Replacements in a nanobody against a bacterial damage-inducible protein

Target, a bacterial damage-inducible protein: MYIIQTTHQFEKDYKRIQKSGQKNMQKIKTIMQRLADAEALEAKHKDHKLISNYTGHRECHIEPDWLLIYKIDGRHIIFVRTGSHSELFC

Starting nanobody (VHH), numbered sequentially along the chain: QLQLVESGGGLVQAGGSLRLSCTASGSDYNLGWFRQGPGKEREFVAVILGKIGLGYYVDSVKGRFTISRDNAKNTLYLQMNSLKSEDTAVYYCAAWNISDPGYEYWGKGTRVTVSS

Folding the sequences together gives this model.
Amino acid sequence: MYIIQTTHQFEKDYKRIQKSGQKNMQKIKTIMQRLADAEALEAKHKDHKLISNYTGHRECHIEPDWLLIYKIDGRHIIFVRTGSHSELFC
Amino acid sequence: QLQLVESGGGLVQAGGSLRLSCTASGSDYNLGWFRQGPGKEREFVAVILGKIGLGYYVDSVKGRFTISRDNAKNTLYLQMNSLKSEDTAVYYCAAWNISDPGYEYWGKGTRVTVSS
């Protein structure tokens, strides 16, 4: 089991999505817990390595256009960003 | 400099409850609880993430323990319900620097003893 950490930007992203009232925040909480438990995600979440600008990071889909970017660093899992593809990569 | 001060430990019967507190002078850290039982390595118990208030727990305490934070008092809490003898340990408050995740701070610990 990894120790969960966040970045300042992840906390901002999380709060923005939460305040929108348009997303079920239980979905991201569940995925974060499963990743921290080192559990394999179901195929629909499309968990995969990132390259180029995010070398060393991974991405998974909470929903088709709701992404979670994270990395594993020793005993820690660090949640880096969350949001739509355009919010994170535009 | 971050300073962590725990309190609330004690002797309790199995099935009972305790509430641990940790005063954290400073800000911008993720805060958590670890414990060390007799003859065991220190193990993770729970963490609360920043100001968004998400709590995450080791499986053995899920549904029994609740981590929370009072931002106005800079105080971290661990509510421990349905205590079992295996919960007997020294409980440590810990903090991780968000900007430097390999850098951690520890309190002195508070002892919890659960009698059967």

All structures and outcomes described here are computed predictions, and none has been confirmed by experiment.

1. D28S/L49K/G50A is predicted to bind worse than the starting design, which remains the parent sequence. In the parent, binder D28 rests against target H8, binder L49 against target I4 and T6, and binder G50 makes a backbone hydrogen bond to target E11. The variant has no reliable placement on the target, and this comparison cannot separate the replacements.

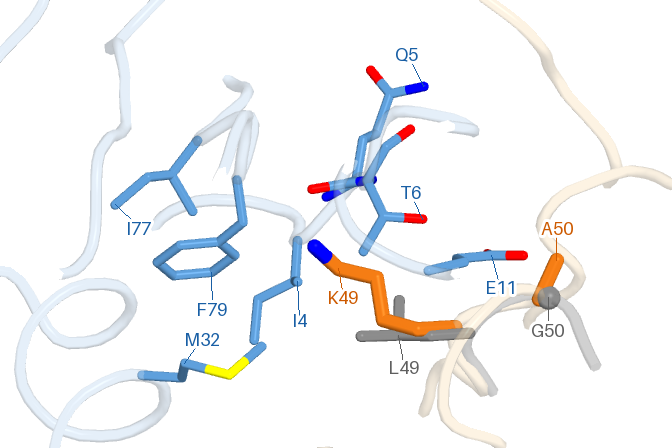
L49K/G50A overlaid on the parent pose near target I4, T6 and E11, with old side chains gray, new ones orange and target residues blue. Each close-up shows one of several predicted models, with close polar atoms joined by dashes; the text goes by what most predictions agree on, which may be fewer bonds.

2. Y56P is predicted to weaken binding. The binder's tyrosine lies against target I4 and Q33, whereas the proline variant adopts no dependable pose. Proline removes the aromatic ring and constrains the backbone, and either change could be responsible.

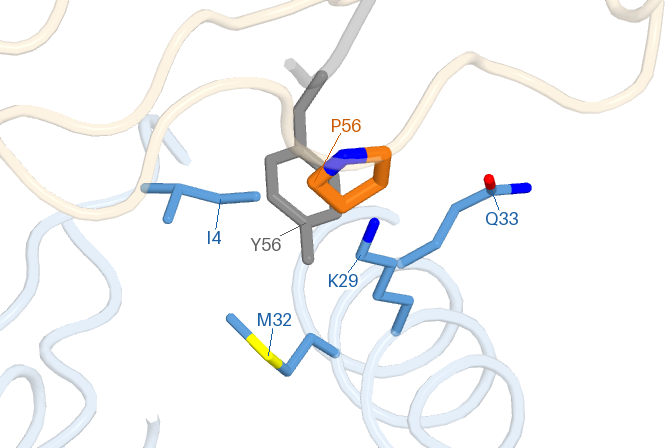
Y56P beside target I4, K29, M32 and Q33.

3. With N30Y, the nanobody is predicted to bind worse. Binder N30 only grazes target Q5, T6 and E11, yet tyrosine leaves the arrangement of the complex uncertain. There may be too little room here for a large ring.

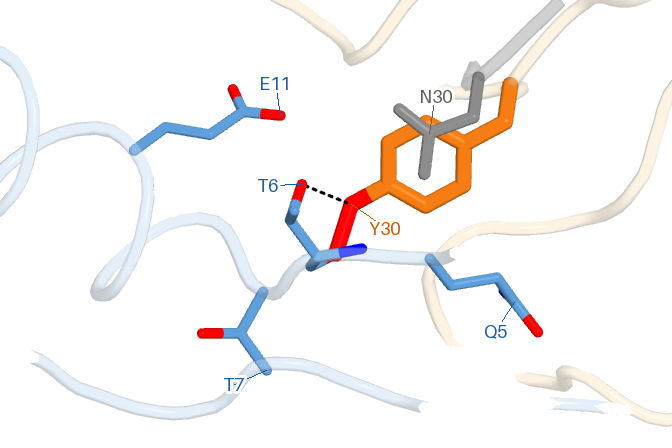
N30Y near target Q5, T6, T7 and E11.

4. L49K alone is predicted to weaken binding. The leucine sits against target I4 and T6, and with lysine the binder cannot be placed reliably. Burying a charge on this largely nonpolar patch is probably costly, and may also have contributed in variant 1.

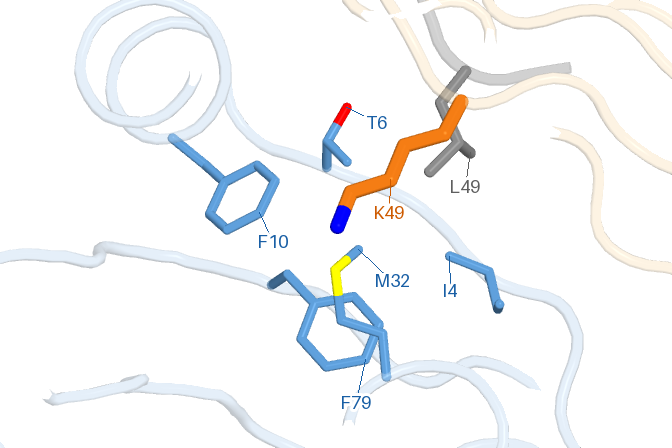
L49K overlaid on the parent pose, with target I4, T6, F10, M32 and F79.

5. The L49F/I52L/P101Q variant is predicted to bind worse. In the parent, binder L49 meets target I4 and T6, binder I52 meets target E11, Y14 and K15, and binder P101 meets target I78. The variant's pose is too uncertain to show which of these sites suffers.

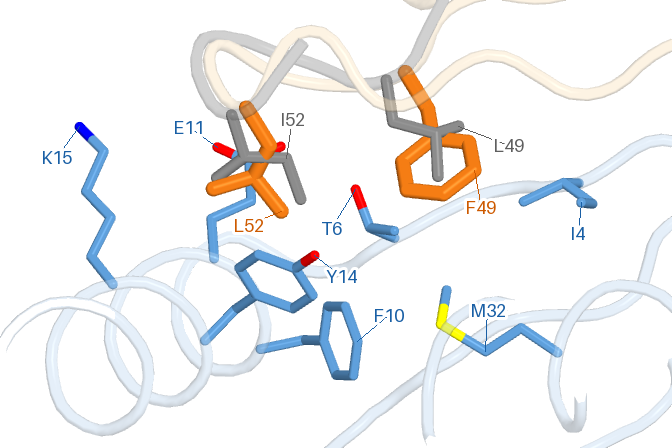
L49F/I52L among target I4, T6, E11, Y14 and K15.

6. P101A is predicted to leave binding about the same and is not retained. The proline lies against target I78, while alanine only brushes target Q5, D73 and I78. The proline ring therefore seems to contribute little.

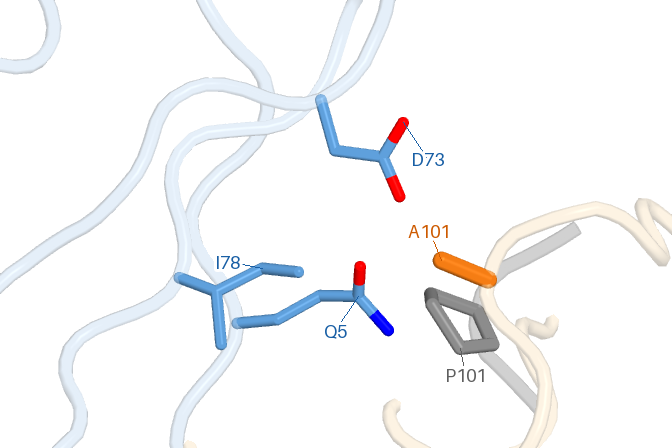
P101A with target Q5, D73 and I78.

7. W96S is predicted to bind about as well as the parent sequence, which is kept. Tryptophan covers target I3, Q5 and H76, whereas serine hydrogen-bonds to Q5. Elsewhere, binder I52 gains contact with target F10, binder P101 with target D73, and binder D100 forms a backbone hydrogen bond to target Q5. These gains may offset the loss of the ring.

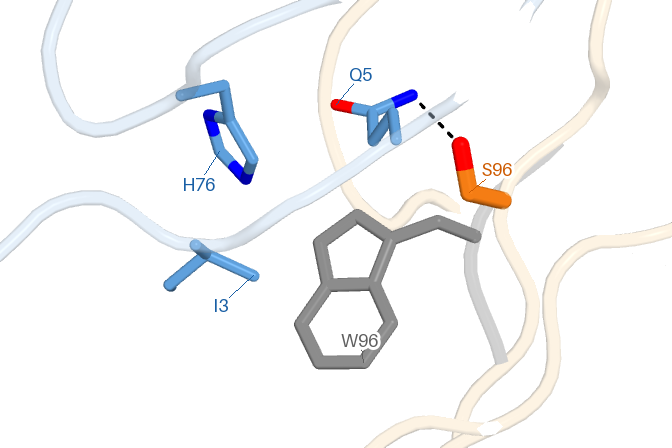
W96S next to target I3, Q5 and H76.

8. N30V/L49F/L54F is predicted to weaken binding. In the parent, binder N30 skims target Q5, T6 and E11, binder L49 contacts target I4 and T6, and binder L54 contacts target Y14, K29 and M32. No trustworthy pose emerges for the variant. The phenylalanines may crowd the interface, but neither is tested alone.

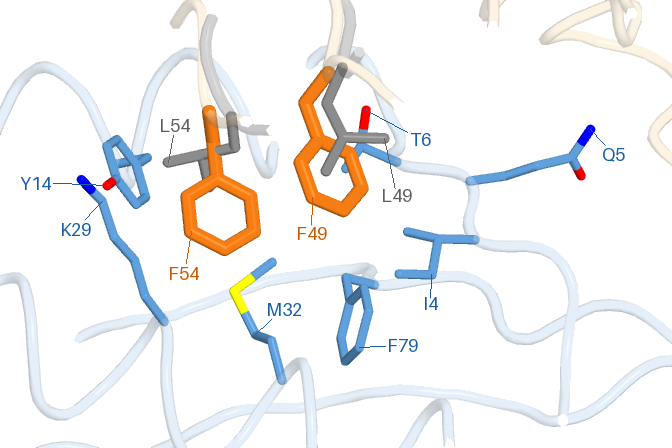
L49F/L54F with target I4, T6, Y14, K29 and M32.

9. Y56H/W96Y is predicted to bind better and becomes the parent sequence. Where binder Y56 lay against target I4 and Q33, histidine contacts I4 and A36 and hydrogen-bonds to target D37. Binder Y96 preserves the tryptophan's contacts with target I3, Q5 and H76, and binder G55 gains a backbone hydrogen bond to target Q33. Histidine can donate a hydrogen bond to a carboxylate, which plausibly helps, although neither replacement is isolated.

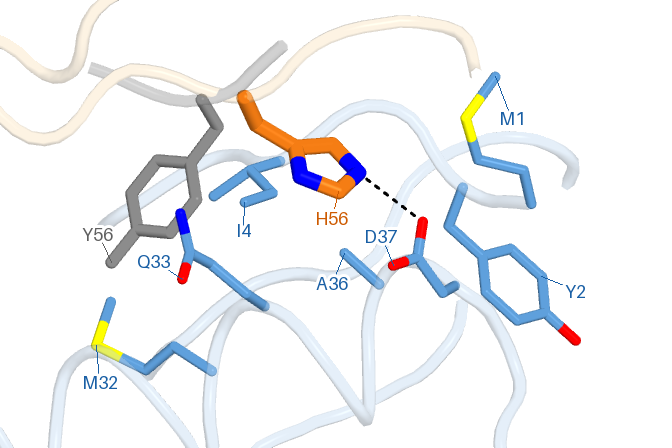
Y56H near target I4, Q33, A36 and D37.

10. With N30V/K51R, the binder is predicted to bind worse. In the current parent, binder N30 hydrogen-bonds to target T6 and binder K51 lightly touches target E11. The variant's placement is uncertain. A valine side chain cannot form hydrogen bonds, which offers an explanation, but the arginine may also matter.

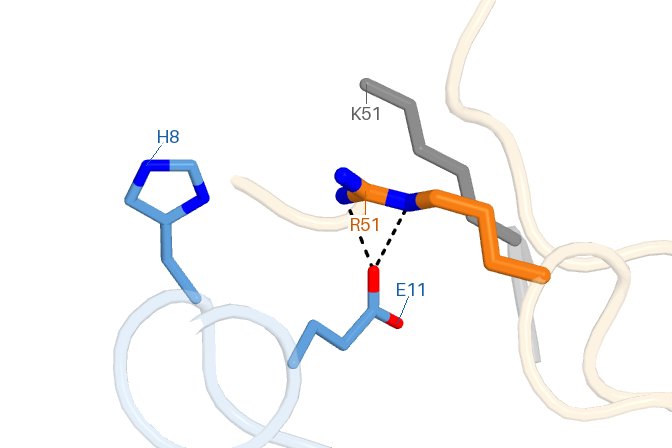
K51R with target H8 and E11.

11. Y96K/I98L/E104M is predicted to weaken binding. In the parent, binder Y96 covers target I3, Q5 and H76, binder I98 meets target T7 and H8, and binder E104 forms a salt bridge with target R75. The variant lacks a dependable pose. Removing an acid and adding a base may be unfavorable near R75, though the individual effects are unresolved.

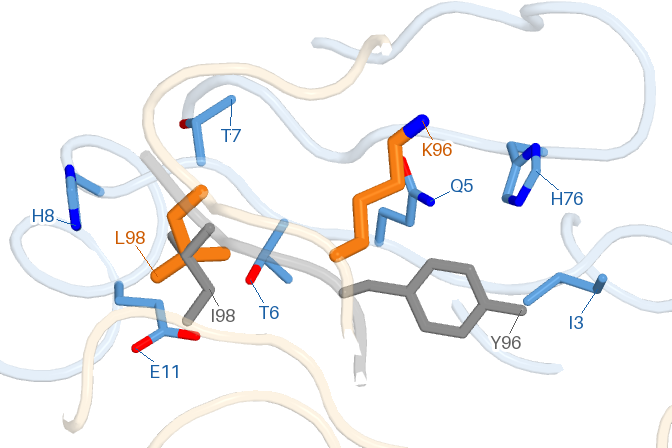
Y96K/I98L beside target I3, Q5, T7, H8 and H76.

12. G55N is predicted to strengthen binding and is carried forward. Both glycine and asparagine make a backbone hydrogen bond to target Q33, and binder I52 now gains one to target K29. Since the new side chain adds no contact of its own, it may act indirectly by adjusting the loop's shape.

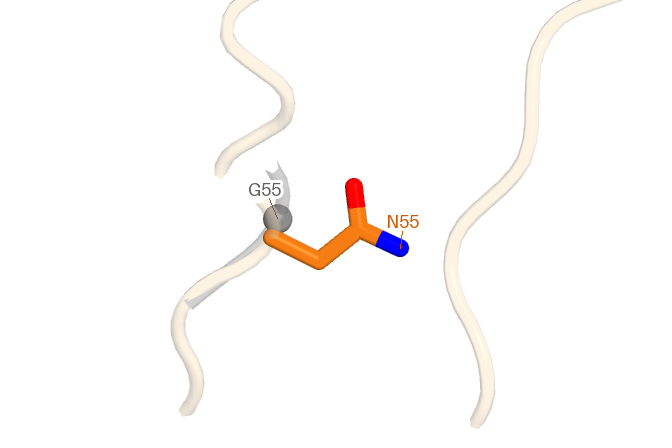
G55N, with no target residue close enough to be drawn.

13. The G53A/L54I variant is predicted to bind worse. Binder G53 grazes target K29, whereas alanine has no persistent contact. At position 54, isoleucine keeps the leucine's contacts with target K29 and M32 but loses Q33, and the backbone hydrogen bond from binder I52 to target K29 disappears. Either the added methyl group or the shifted branch point could disturb the loop's fit.

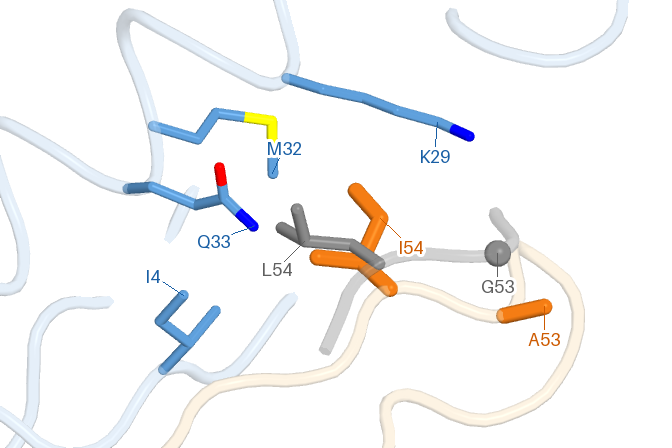
G53A/L54I near target I4, K29, M32 and Q33.

14. N97D leaves predicted binding essentially unchanged and is not adopted. The asparagine makes only marginal contact with target Q5, and aspartate makes no steady contact, consistent with a peripheral position.

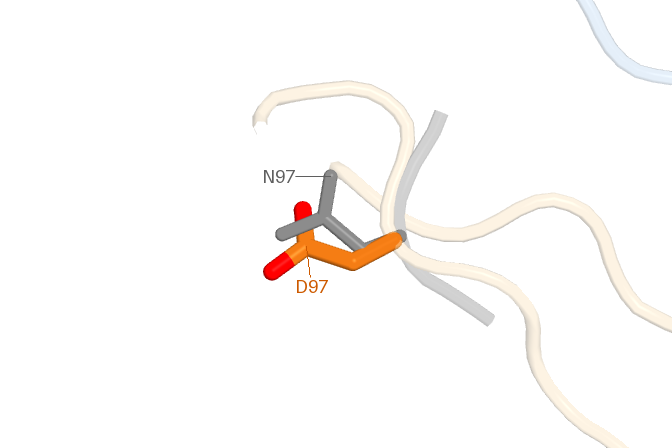
N97D, with no target residue near enough to appear.

15. I52L is predicted to weaken binding. Both isomers lie against target F10 and Y14 and make a backbone hydrogen bond to target K29, so the contacts do not explain the difference.

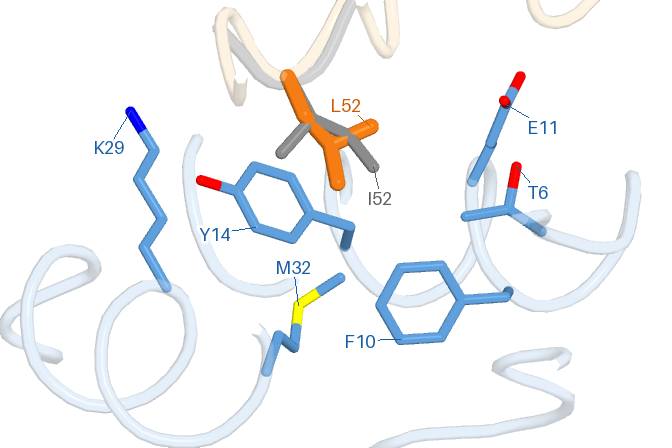
I52L among target F10, Y14, K29 and M32.

16. With L54D, the nanobody is predicted to bind far worse. The leucine nestles against K29, M32 and Q33 on a target helix, while the aspartate variant cannot be positioned with confidence. Despite the nearby lysine, this site appears to need nonpolar bulk, and stripping water from a short carboxylate is likely to be costly.

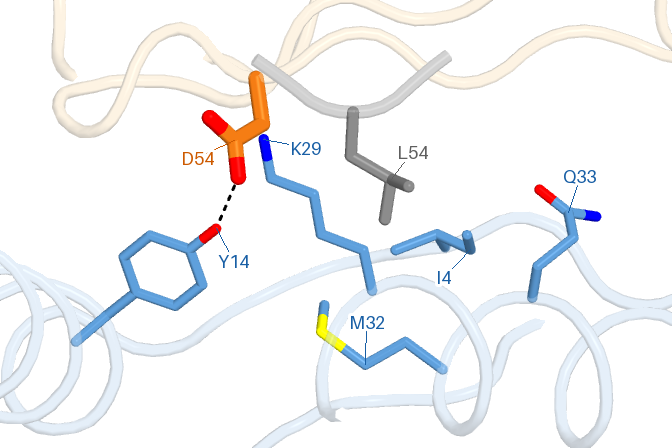
L54D with target I4, Y14, K29, M32 and Q33.

17. G53D/I98V/Y103W is predicted to bind better and becomes the parent sequence. Binder position 53 goes from grazing target K29 to making a backbone hydrogen bond with it, and position 98 shifts from target T7 to H8 and E11. Binder Y103 had no stable contact, but tryptophan reaches target I3 and H76 and hydrogen-bonds to H76. In addition, binder N30 hydrogen-bonds to target E11, binder K51 rests against that glutamate, and binder Y96 hydrogen-bonds to the backbone of target T6. The gains suggest a broadly closer fit that cannot be assigned to one replacement.

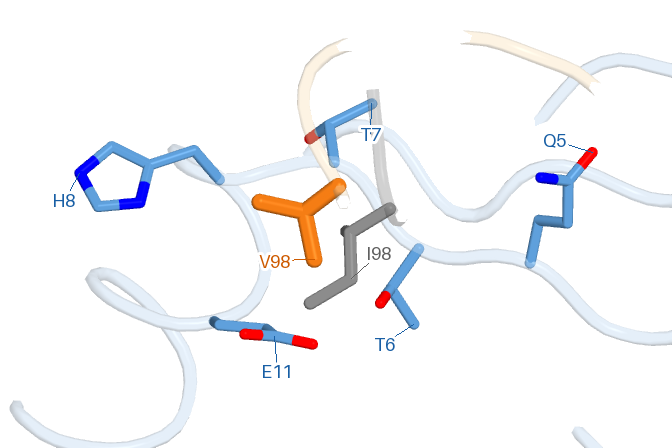
I98V beside target T7, H8 and E11.

18. P101L is predicted to strengthen binding and is retained. In this parent the proline only brushes target Q5, whereas leucine lies against target I78. Binder N30 switches its hydrogen bond from target E11 to Q5, binder K51 gains a backbone hydrogen bond to target K15, and binder S99 hydrogen-bonds to target H8. Binder Y96 loses its bond to target T6, and binder W103 its contact with target I3. Since alanine made little difference in an earlier parent, leucine's longer nonpolar reach may be what helps.

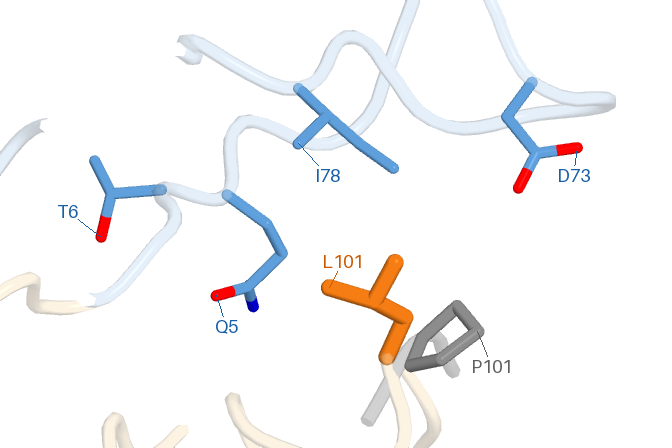
P101L near target Q5, T6, D73 and I78.

The best design overall carries G53D/G55N/Y56H/W96Y/I98V/P101L/Y103W. It is predicted to bind far better than the starting nanobody, and its interface is modelled with moderate confidence.

Final sequence: QLQLVESGGGLVQAGGSLRLSCTASGSDYNLGWFRQGPGKEREFVAVILGKIDLNHYVDSVKGRFTISRDNAKNTLYLQMNSLKSEDTAVYYCAAYNVSDLGWEYWGKGTRVTVSS

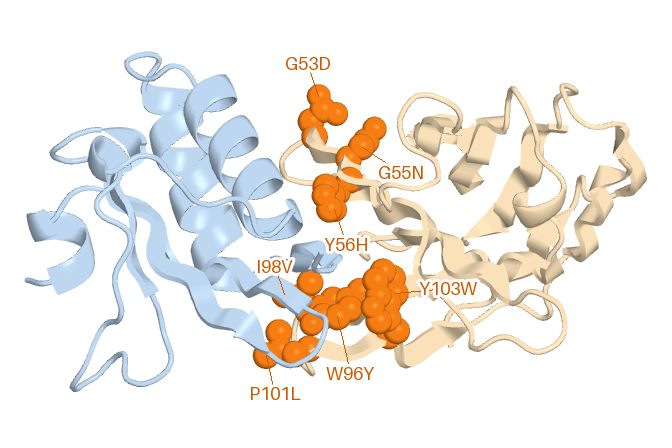
The final complex, with the target pale blue, the binder pale orange and side chains that differ from the start as orange spheres.

The predictions favor an aliphatic core on the binder: L49 against target I4, I52 against target F10, Y14 and M32, and L54 against target I4, K29, M32 and Q33. Binder F34, F44 and V58 extend this nonpolar surface over target M1 and I3, and binder K62 forms a salt bridge with target D37, although these positions are never varied.

Around the core, the predictions favor asparagine at binder position 55 and leucine at 101, facing target I78, each supported by a single replacement. Binder H56, hydrogen-bonded to target D37, is favored only as part of a combination, as are binder D53 by target K29, binder Y96 on target Q5, binder V98 on target T7 and H8, and binder W103 bonded to target H76. Position 96 also tolerates serine in the starting design, while position 30 appears suited to a small polar residue such as asparagine.

The predictions disfavor lysine at binder position 49, leucine at 52, proline at 56, tyrosine at 30 and especially aspartate at 54. Phenylalanine at 49 or 54 is suspect, though seen only in combinations. Overall, they favor keeping the core uncharged and its side-chain shapes intact while adding hydrogen bonds and nonpolar contact around it.